# Side-chain substitutions in a minibinder against TsaE

A protein surface that mixes carboxylates with leucine and tyrosine side chains poses a chemical problem: a partner must cover the nonpolar groups without stripping water from charges it cannot compensate. The surface examined here belonged to TsaE, a tRNA threonylcarbamoyladenosine biosynthesis protein from Gammaproteobacteria, and the binder was a helical miniprotein of 63 residues. All structures and binding effects were predicted by computation, and none was measured.

Target sequence: MPRPAISSRRSRASGACWPRTLRAVCPRCSTVTPPAPDPAWQLAVPDESAVARLAAAFAAELRPPMVVYLVGDLGAGKTTFARAYVHALGFEGYVKSPSYGLLETYETGGQCVLHLDLYRIEDPEELEYLAIRDLYRGNSVLLVEWPDRGANYLPIPDLVLEFSETNESRFIRCTAHSEAGRGLAKAVSDAG

Starting binder: PPLSPADIARIERVADRLLDAYAEDPERAREFARQSAARARRRDAEKADEFEAMFERLYRARQ

This is the structural model for those sequences.
Amino acid sequence: MPRPAISSRRSRASGACWPRTLRAVCPRCSTVTPPAPDPAWQLAVPDESAVARLAAAFAAELRPPMVVYLVGDLGAGKTTFARAYVHALGFEGYVKSPSYGLLETYETGGQCVLHLDLYRIEDPEELEYLAIRDLYRGNSVLLVEWPDRGANYLPIPDLVLEFSETNESRFIRCTAHSEAGRGLAKAVSDAG
Amino acid sequence: PPLSPADIARIERVADRLLDAYAEDPERAREFARQSAARARRRDAEKADEFEAMFERLYRARQ
């Protein structure tokens, strides 16, 4: 890779800091752990239908580009959210879990949705060979399951959704990590 | 400088993973690998060329 092409003619800076390199010249690309949070909201999601309704609200309000981390245990609703998001944008096909192939892409609703699932990744440097940074552009939405396994090879998030369960109740906690993330979190909260 | 053994091992794992993920439609894996290599070539032509070559070798071995 040529060194100046960490951002191809710097045009990739138009919507996200990540286009520079997988190893960030941009500070936001140096960590996958969200900073100490400023939680935007938390919502009870008792079943998959509630997760799907939330995903539809995100689809209605989200304005690319956007990086969203989906954090939580197996079966917590992360993939349900991602599938419902893609379907809410008008995609009618079968949405396959990307856990074995790491990445699935969907061109729908004026967006390029990059659904990344790092559950089975063995070495985070493997992400370099998927060339995800060159796929990410102004109409892109990156949804990342198991982002901690990507280490420094992922962009920093705009927004983190944490799927959890306490006392037999299920919750999604939303934490914003950028101005775009705060705007989205507020818009989703206002739409109800 | 030449690609390290670690780079080669990563390239092989990614290629195998793509072929496994699309075992029912290996031509889809092949097209994805070609597109990924073409995009990655702007950043690291040597790694992208090795990835594409490794992918093609493993693809053919499975035919």

Substitutions were made only in the binder. Each round was compared with the working design, the best sequence up to that point.

## 1. D44N

The first round replaced loop residue D44 with its neutral amide counterpart. The starting binder could not be placed reliably on the target, so the aspartate had no assignable contacts. With D44N, the binder was predicted to bind about as strongly as before. N44 formed no consistent contact, and the substitution was not retained.

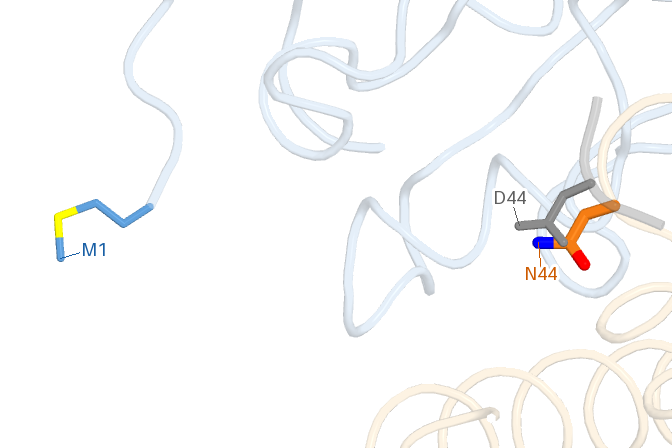
D44N is shown with target M1, with the old side chain in gray, the new one in orange and the target in blue. Each close-up shows one of several predicted models, with close polar atoms joined by dashes; a bond that most other predictions lack is treated as absent in the text.

## 2. R41K

R41K exchanged one cation for another in helix 2, where contacts were likewise undefined. Against the working design, predicted binding was roughly equivalent. K41 found no stable partner on the target, and the starting sequence remained in place.

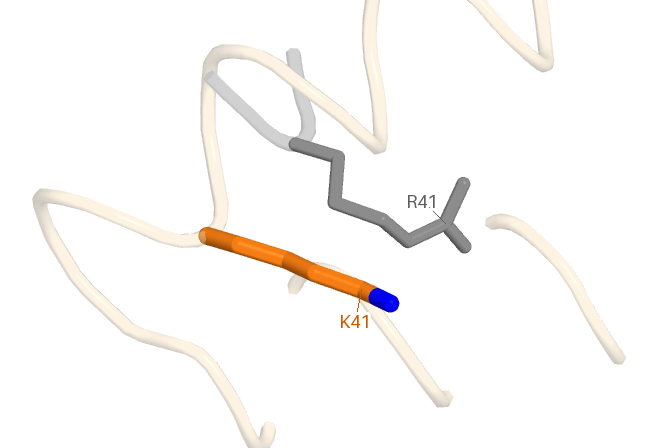
R41K is shown with no target residue near enough to be drawn.

## 3. A40V

A40, also in helix 2 and without assignable contacts, was enlarged to valine. When the binder carried A40V, its predicted affinity rose. V40 rested against target Y129, suggesting that the branched side chain offered the aromatic ring a nonpolar surface that alanine was too small to supply. A40V entered the working design.

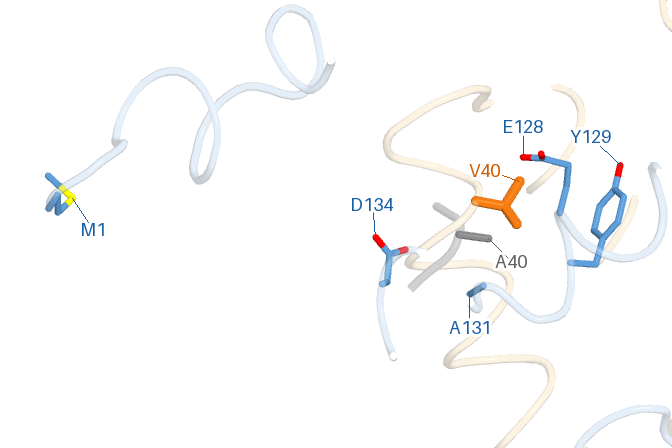
A40V is shown with target E128, Y129, A131 and D134.

## 4. R17K

R17 in helix 1 lay against target L102, hydrogen-bonded to the backbone of target R120 and formed a salt bridge with target E126. When R17K was modeled, the complex was greatly stabilized. K17 kept the hydrogen bond, lay along target R120 and paired with both E122 and E126. Elsewhere, binder A21 met target G101, binder Y22 hydrogen-bonded to the backbone of target L103, and binder F32 settled against that leucine. The slimmer lysine probably fitted better between the glutamates and let the whole binder seat more closely. R17K was retained.

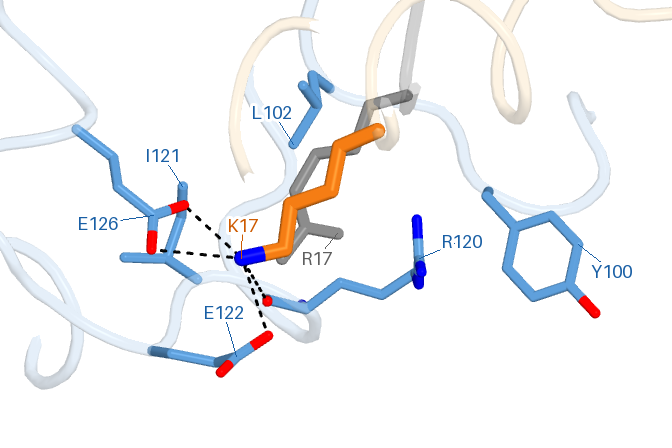
R17K is shown with target L102, R120, E122 and E126.

## 5. K17T

K17T put a short, neutral side chain in place of the lysine that engaged target R120, E122 and E126. The edited binder was predicted to bind far less strongly. T17 touched target L102 and R120, and binder R13 gained packing against target E126, but position 17 lost its salt bridges and hydrogen bond. The position evidently needed reach and positive charge, and K17 stayed.

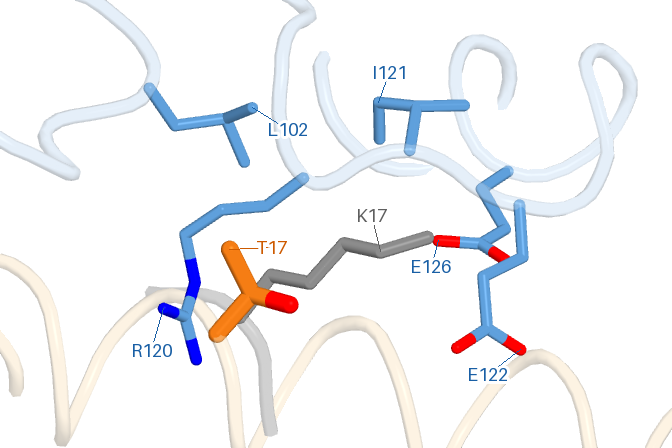
K17T is shown with target L102, R120, I121, E122 and E126.

## 6. R13L and F32W

This round combined R13L in helix 1 with F32W in helix 2. R13 had formed salt bridges with target E122, D123 and E126, while F32 had contacted target L103 and L130. Relative to the working design, predicted binding was far weaker. The variant had no dependable placement on the target. Lost charge pairing, crowding by the larger indole, or both could have been responsible, and the round did not separate them. Neither substitution was kept.

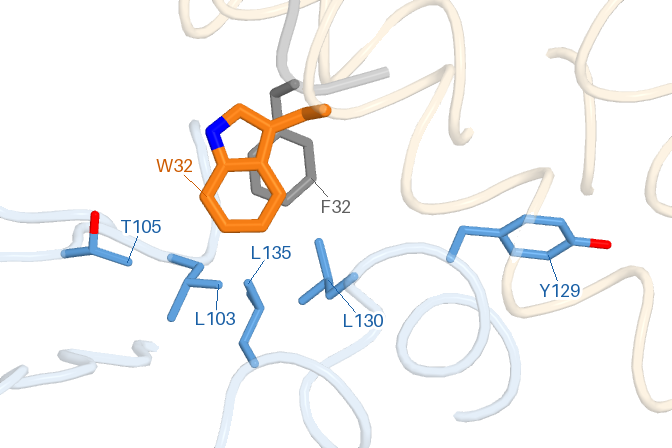
F32W is shown with target L103, T105, Y129, L130 and L135.

## 7. R10A

R10 in helix 1 stretched across target D123, E125 and E126, forming salt bridges with D123 and E125. With R10A in the binder, the expected affinity fell. A10 only grazed target D123 and E126, and the contacts of binder A21 with target G101 and binder Y22 with target L103 disappeared. Removing the ion pairs apparently loosened the helix well beyond the substituted position. R10 was preserved.

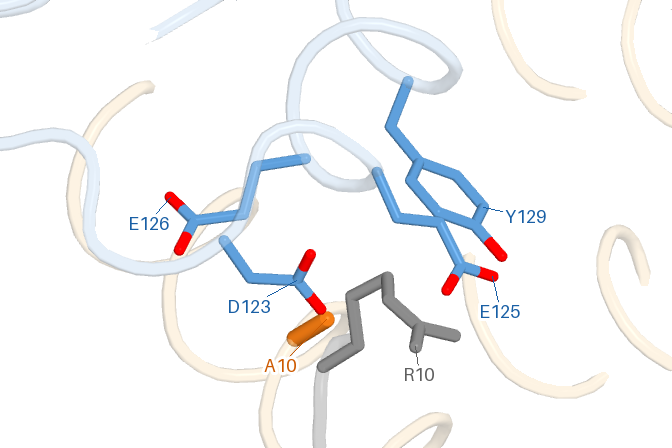
R10A is shown with target D123, E125, E126 and Y129.

## 8. A21K

A21 in helix 1 sat against G101 in a target loop. When A21K was modeled, the complex was severely destabilized. No reliable binding arrangement emerged, so the lysine's contacts could not be assigned. A plausible reason was that a long, charged side chain had no room where a methyl group already reached the target backbone. The substitution was discarded.

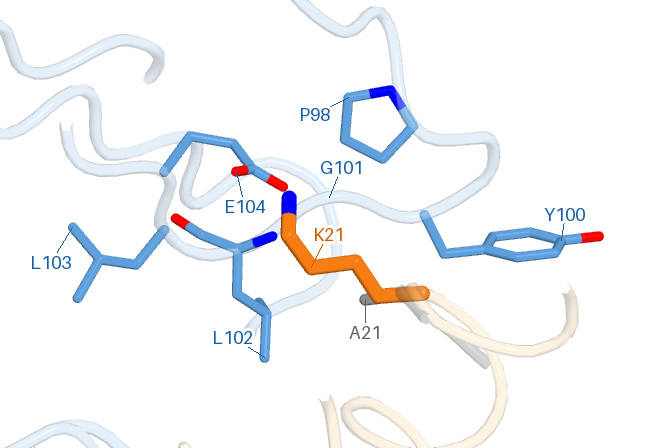
The A21K variant is laid onto the earlier design's pose, with target Y100, G101, L102, L103 and E104.

## 9. D20L

D20L introduced a hydrophobic side chain in helix 1, where the aspartate had only brushed target Y100 and R120. This binder was predicted to bind less strongly. L20 made marginal contact with target Y100, and binder Y22 lost its hydrogen bond to the target L103 backbone. Leucine seemed to bury too little surface to make up for the loss of the polar group, and D20 remained.

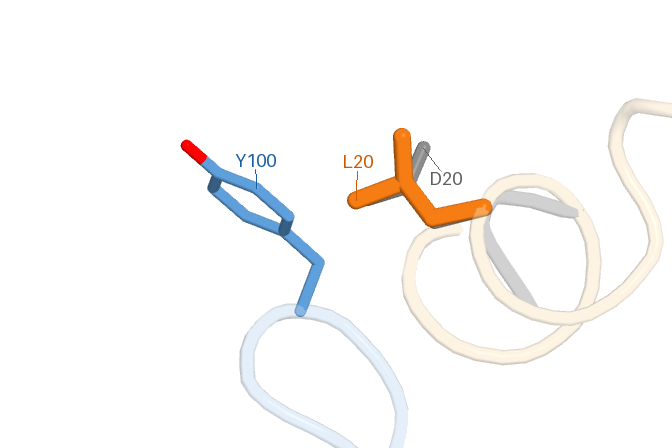
D20L is shown with target Y100, with the old binder laid onto the new pose.

## 10. F32I

F32I replaced the helix 2 ring that contacted target L103 and L130 with a shorter, branched side chain. Compared with the working design, computed binding was far weaker. I32 held no persistent contact. Binder K17 also lost its packing against target R120, Y22 its bond to target L103, and R28 its salt bridge with target E104. Hydrophobicity alone thus appeared insufficient, and the phenyl ring's reach and shape probably supported the surrounding interface. F32 was kept.

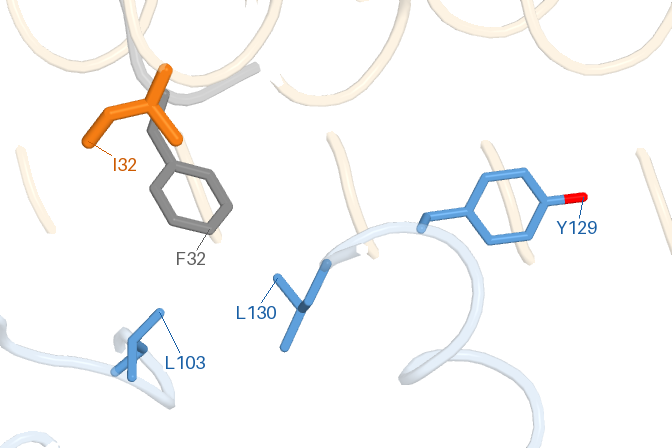
F32I is shown with target L103, Y129 and L130.

## 11. R39Q

R39 in helix 2 lay over target A131, D134 and L135. When the binder carried R39Q, its predicted affinity held about steady. Q39 contacted only target D134, and binder A21 no longer met target G101. The arginine had formed no salt bridge, which may explain why its charge was dispensable, although the reduced packing had no evident cost either. The working design was unchanged.

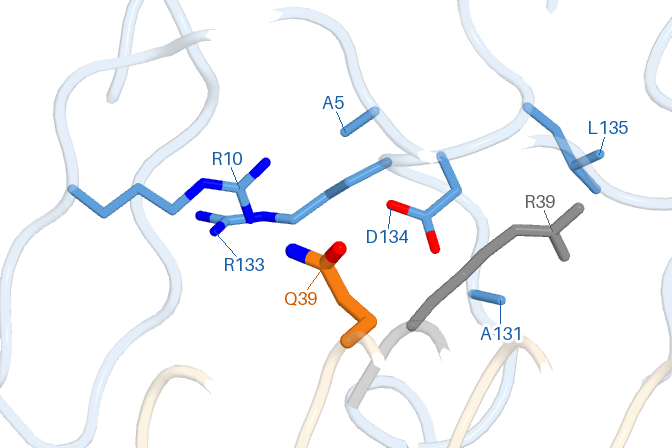
R39Q is shown with target A131, R133, D134 and L135.

## 12. D20I

D20I placed isoleucine at the aspartate that lightly touched target Y100 and R120. In the model, the complex was destabilized. I20 did pack against target Y100, and no contacts were lost elsewhere, so the contacts did not explain the result. Taken with D20L, it suggested that this peripheral position suited a solvated carboxylate better than an aliphatic group. D20 again remained.

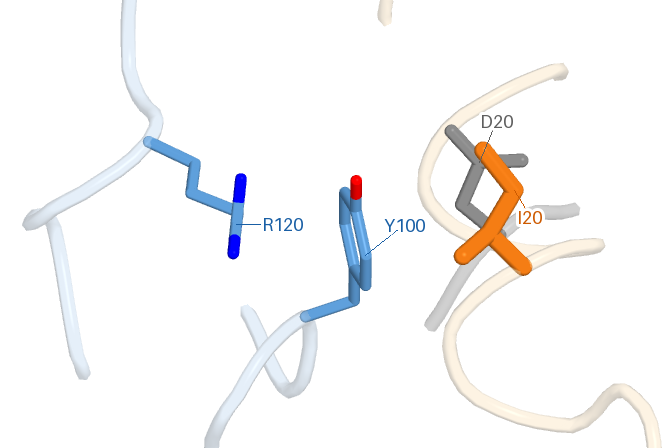
D20I is shown with target Y100 and R120.

## 13. A21G and V40I

A21G removed the helix 1 methyl group that met target G101, and V40I lengthened the helix 2 side chain that touched target Y129. With both substitutions, the binder was predicted to bind more strongly. The G21 backbone hydrogen-bonded to target K96, I40 stayed against target Y129, and binder Y22 gained a hydrogen bond to target E104. Glycine may have allowed a closer approach, consistent with the A21K result, while isoleucine may have covered the tyrosine more fully. Neither could be credited alone, and both were carried forward.

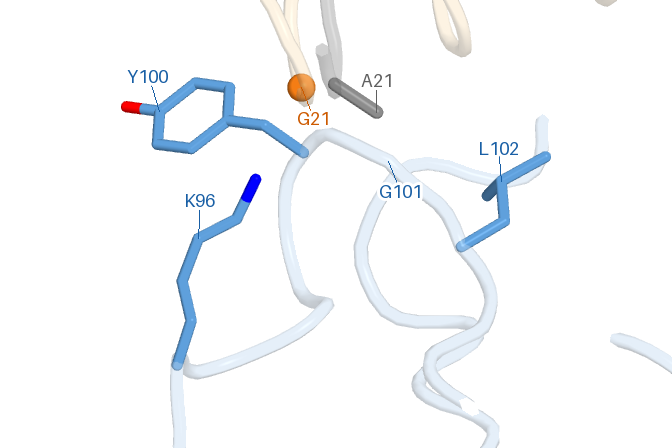
A21G is shown with target K96, Y100, G101 and L102.

## 14. F51Y

F51Y added a hydroxyl to the helix 3 ring that rested against target Y129. Against the working design, predicted binding was weaker. Y51 kept that contact, but binder S36 lost its hydrogen bond to the target Y129 backbone. The hydroxyl may have shifted the local packing or been costly to desolvate. F51 was retained.

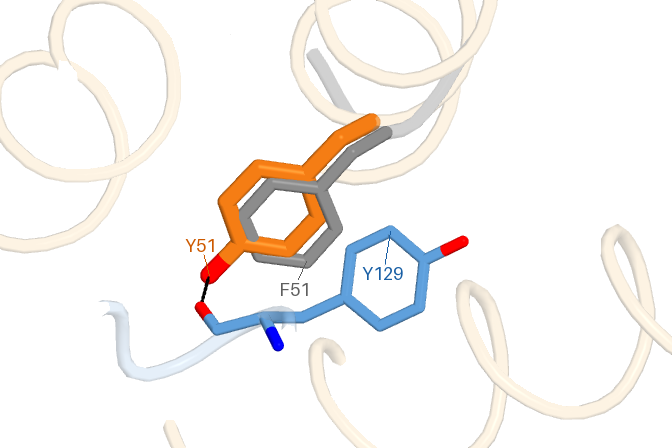
F51Y is shown with target Y129.

## 15. D7E

D7E added a methylene group to a helix 1 aspartate that had no consistent target contact. When the binder carried this substitution, its predicted affinity rose. E7 hydrogen-bonded to target Y129, although it also approached the like charge of target E125. The longer reach presumably gained more from the bond than it lost to repulsion, and D7E was adopted.

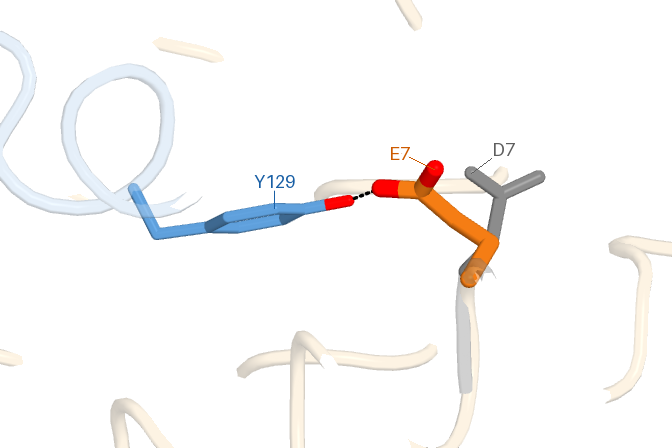
D7E is shown with target Y129, with the old binder laid onto the new pose.

## The final design and the target's preferences

The best design overall carried D7E, R17K, A21G and A40I, the last reached by way of valine. It was predicted to bind far better than the starting sequence, and its interface was modeled with confidence.

Final binder: PPLSPAEIARIERVADKLLDGYAEDPERAREFARQSAARIRRRDAEKADEFEAMFERLYRARQ

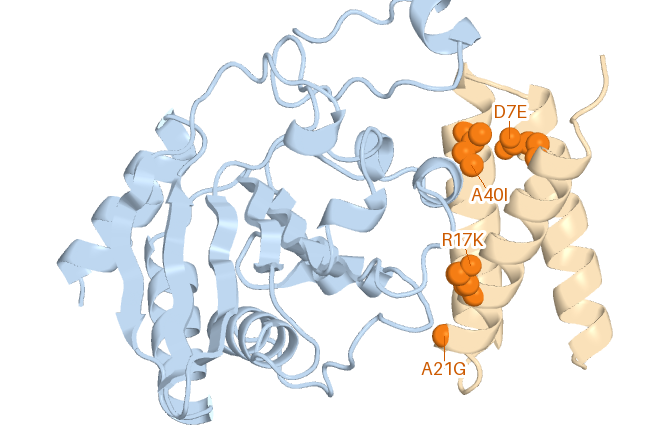
The final complex is shown with the target in pale blue, the binder in pale orange and the side chains that differ from the start as orange spheres.

The predictions favored long, cationic side chains at binder positions 10, 13 and 17, facing target E122, D123, E125 and E126. At position 17, lysine was much preferred to arginine or threonine. The case for R13 rested on its salt bridges, since it was never changed alone.

Beside these charges, the predictions favored closely fitted nonpolar groups: phenylalanine at binder position 32 against target L103 and L130, and a branched aliphatic residue at 40 and phenylalanine at 51 against target Y129. Binder I11 and V14 also contacted that tyrosine, while E7 and S36 hydrogen-bonded to it. Binder Y22 and R28 engaged the target strand at L103 and E104, and a small residue at binder position 21 suited the adjacent target loop.

The models tolerated glutamine at binder position 39. They disfavored short, neutral residues at 10 or 17, aliphatic residues at 20, a long, charged side chain at 21, loss of the ring at 32 and an added hydroxyl at 51.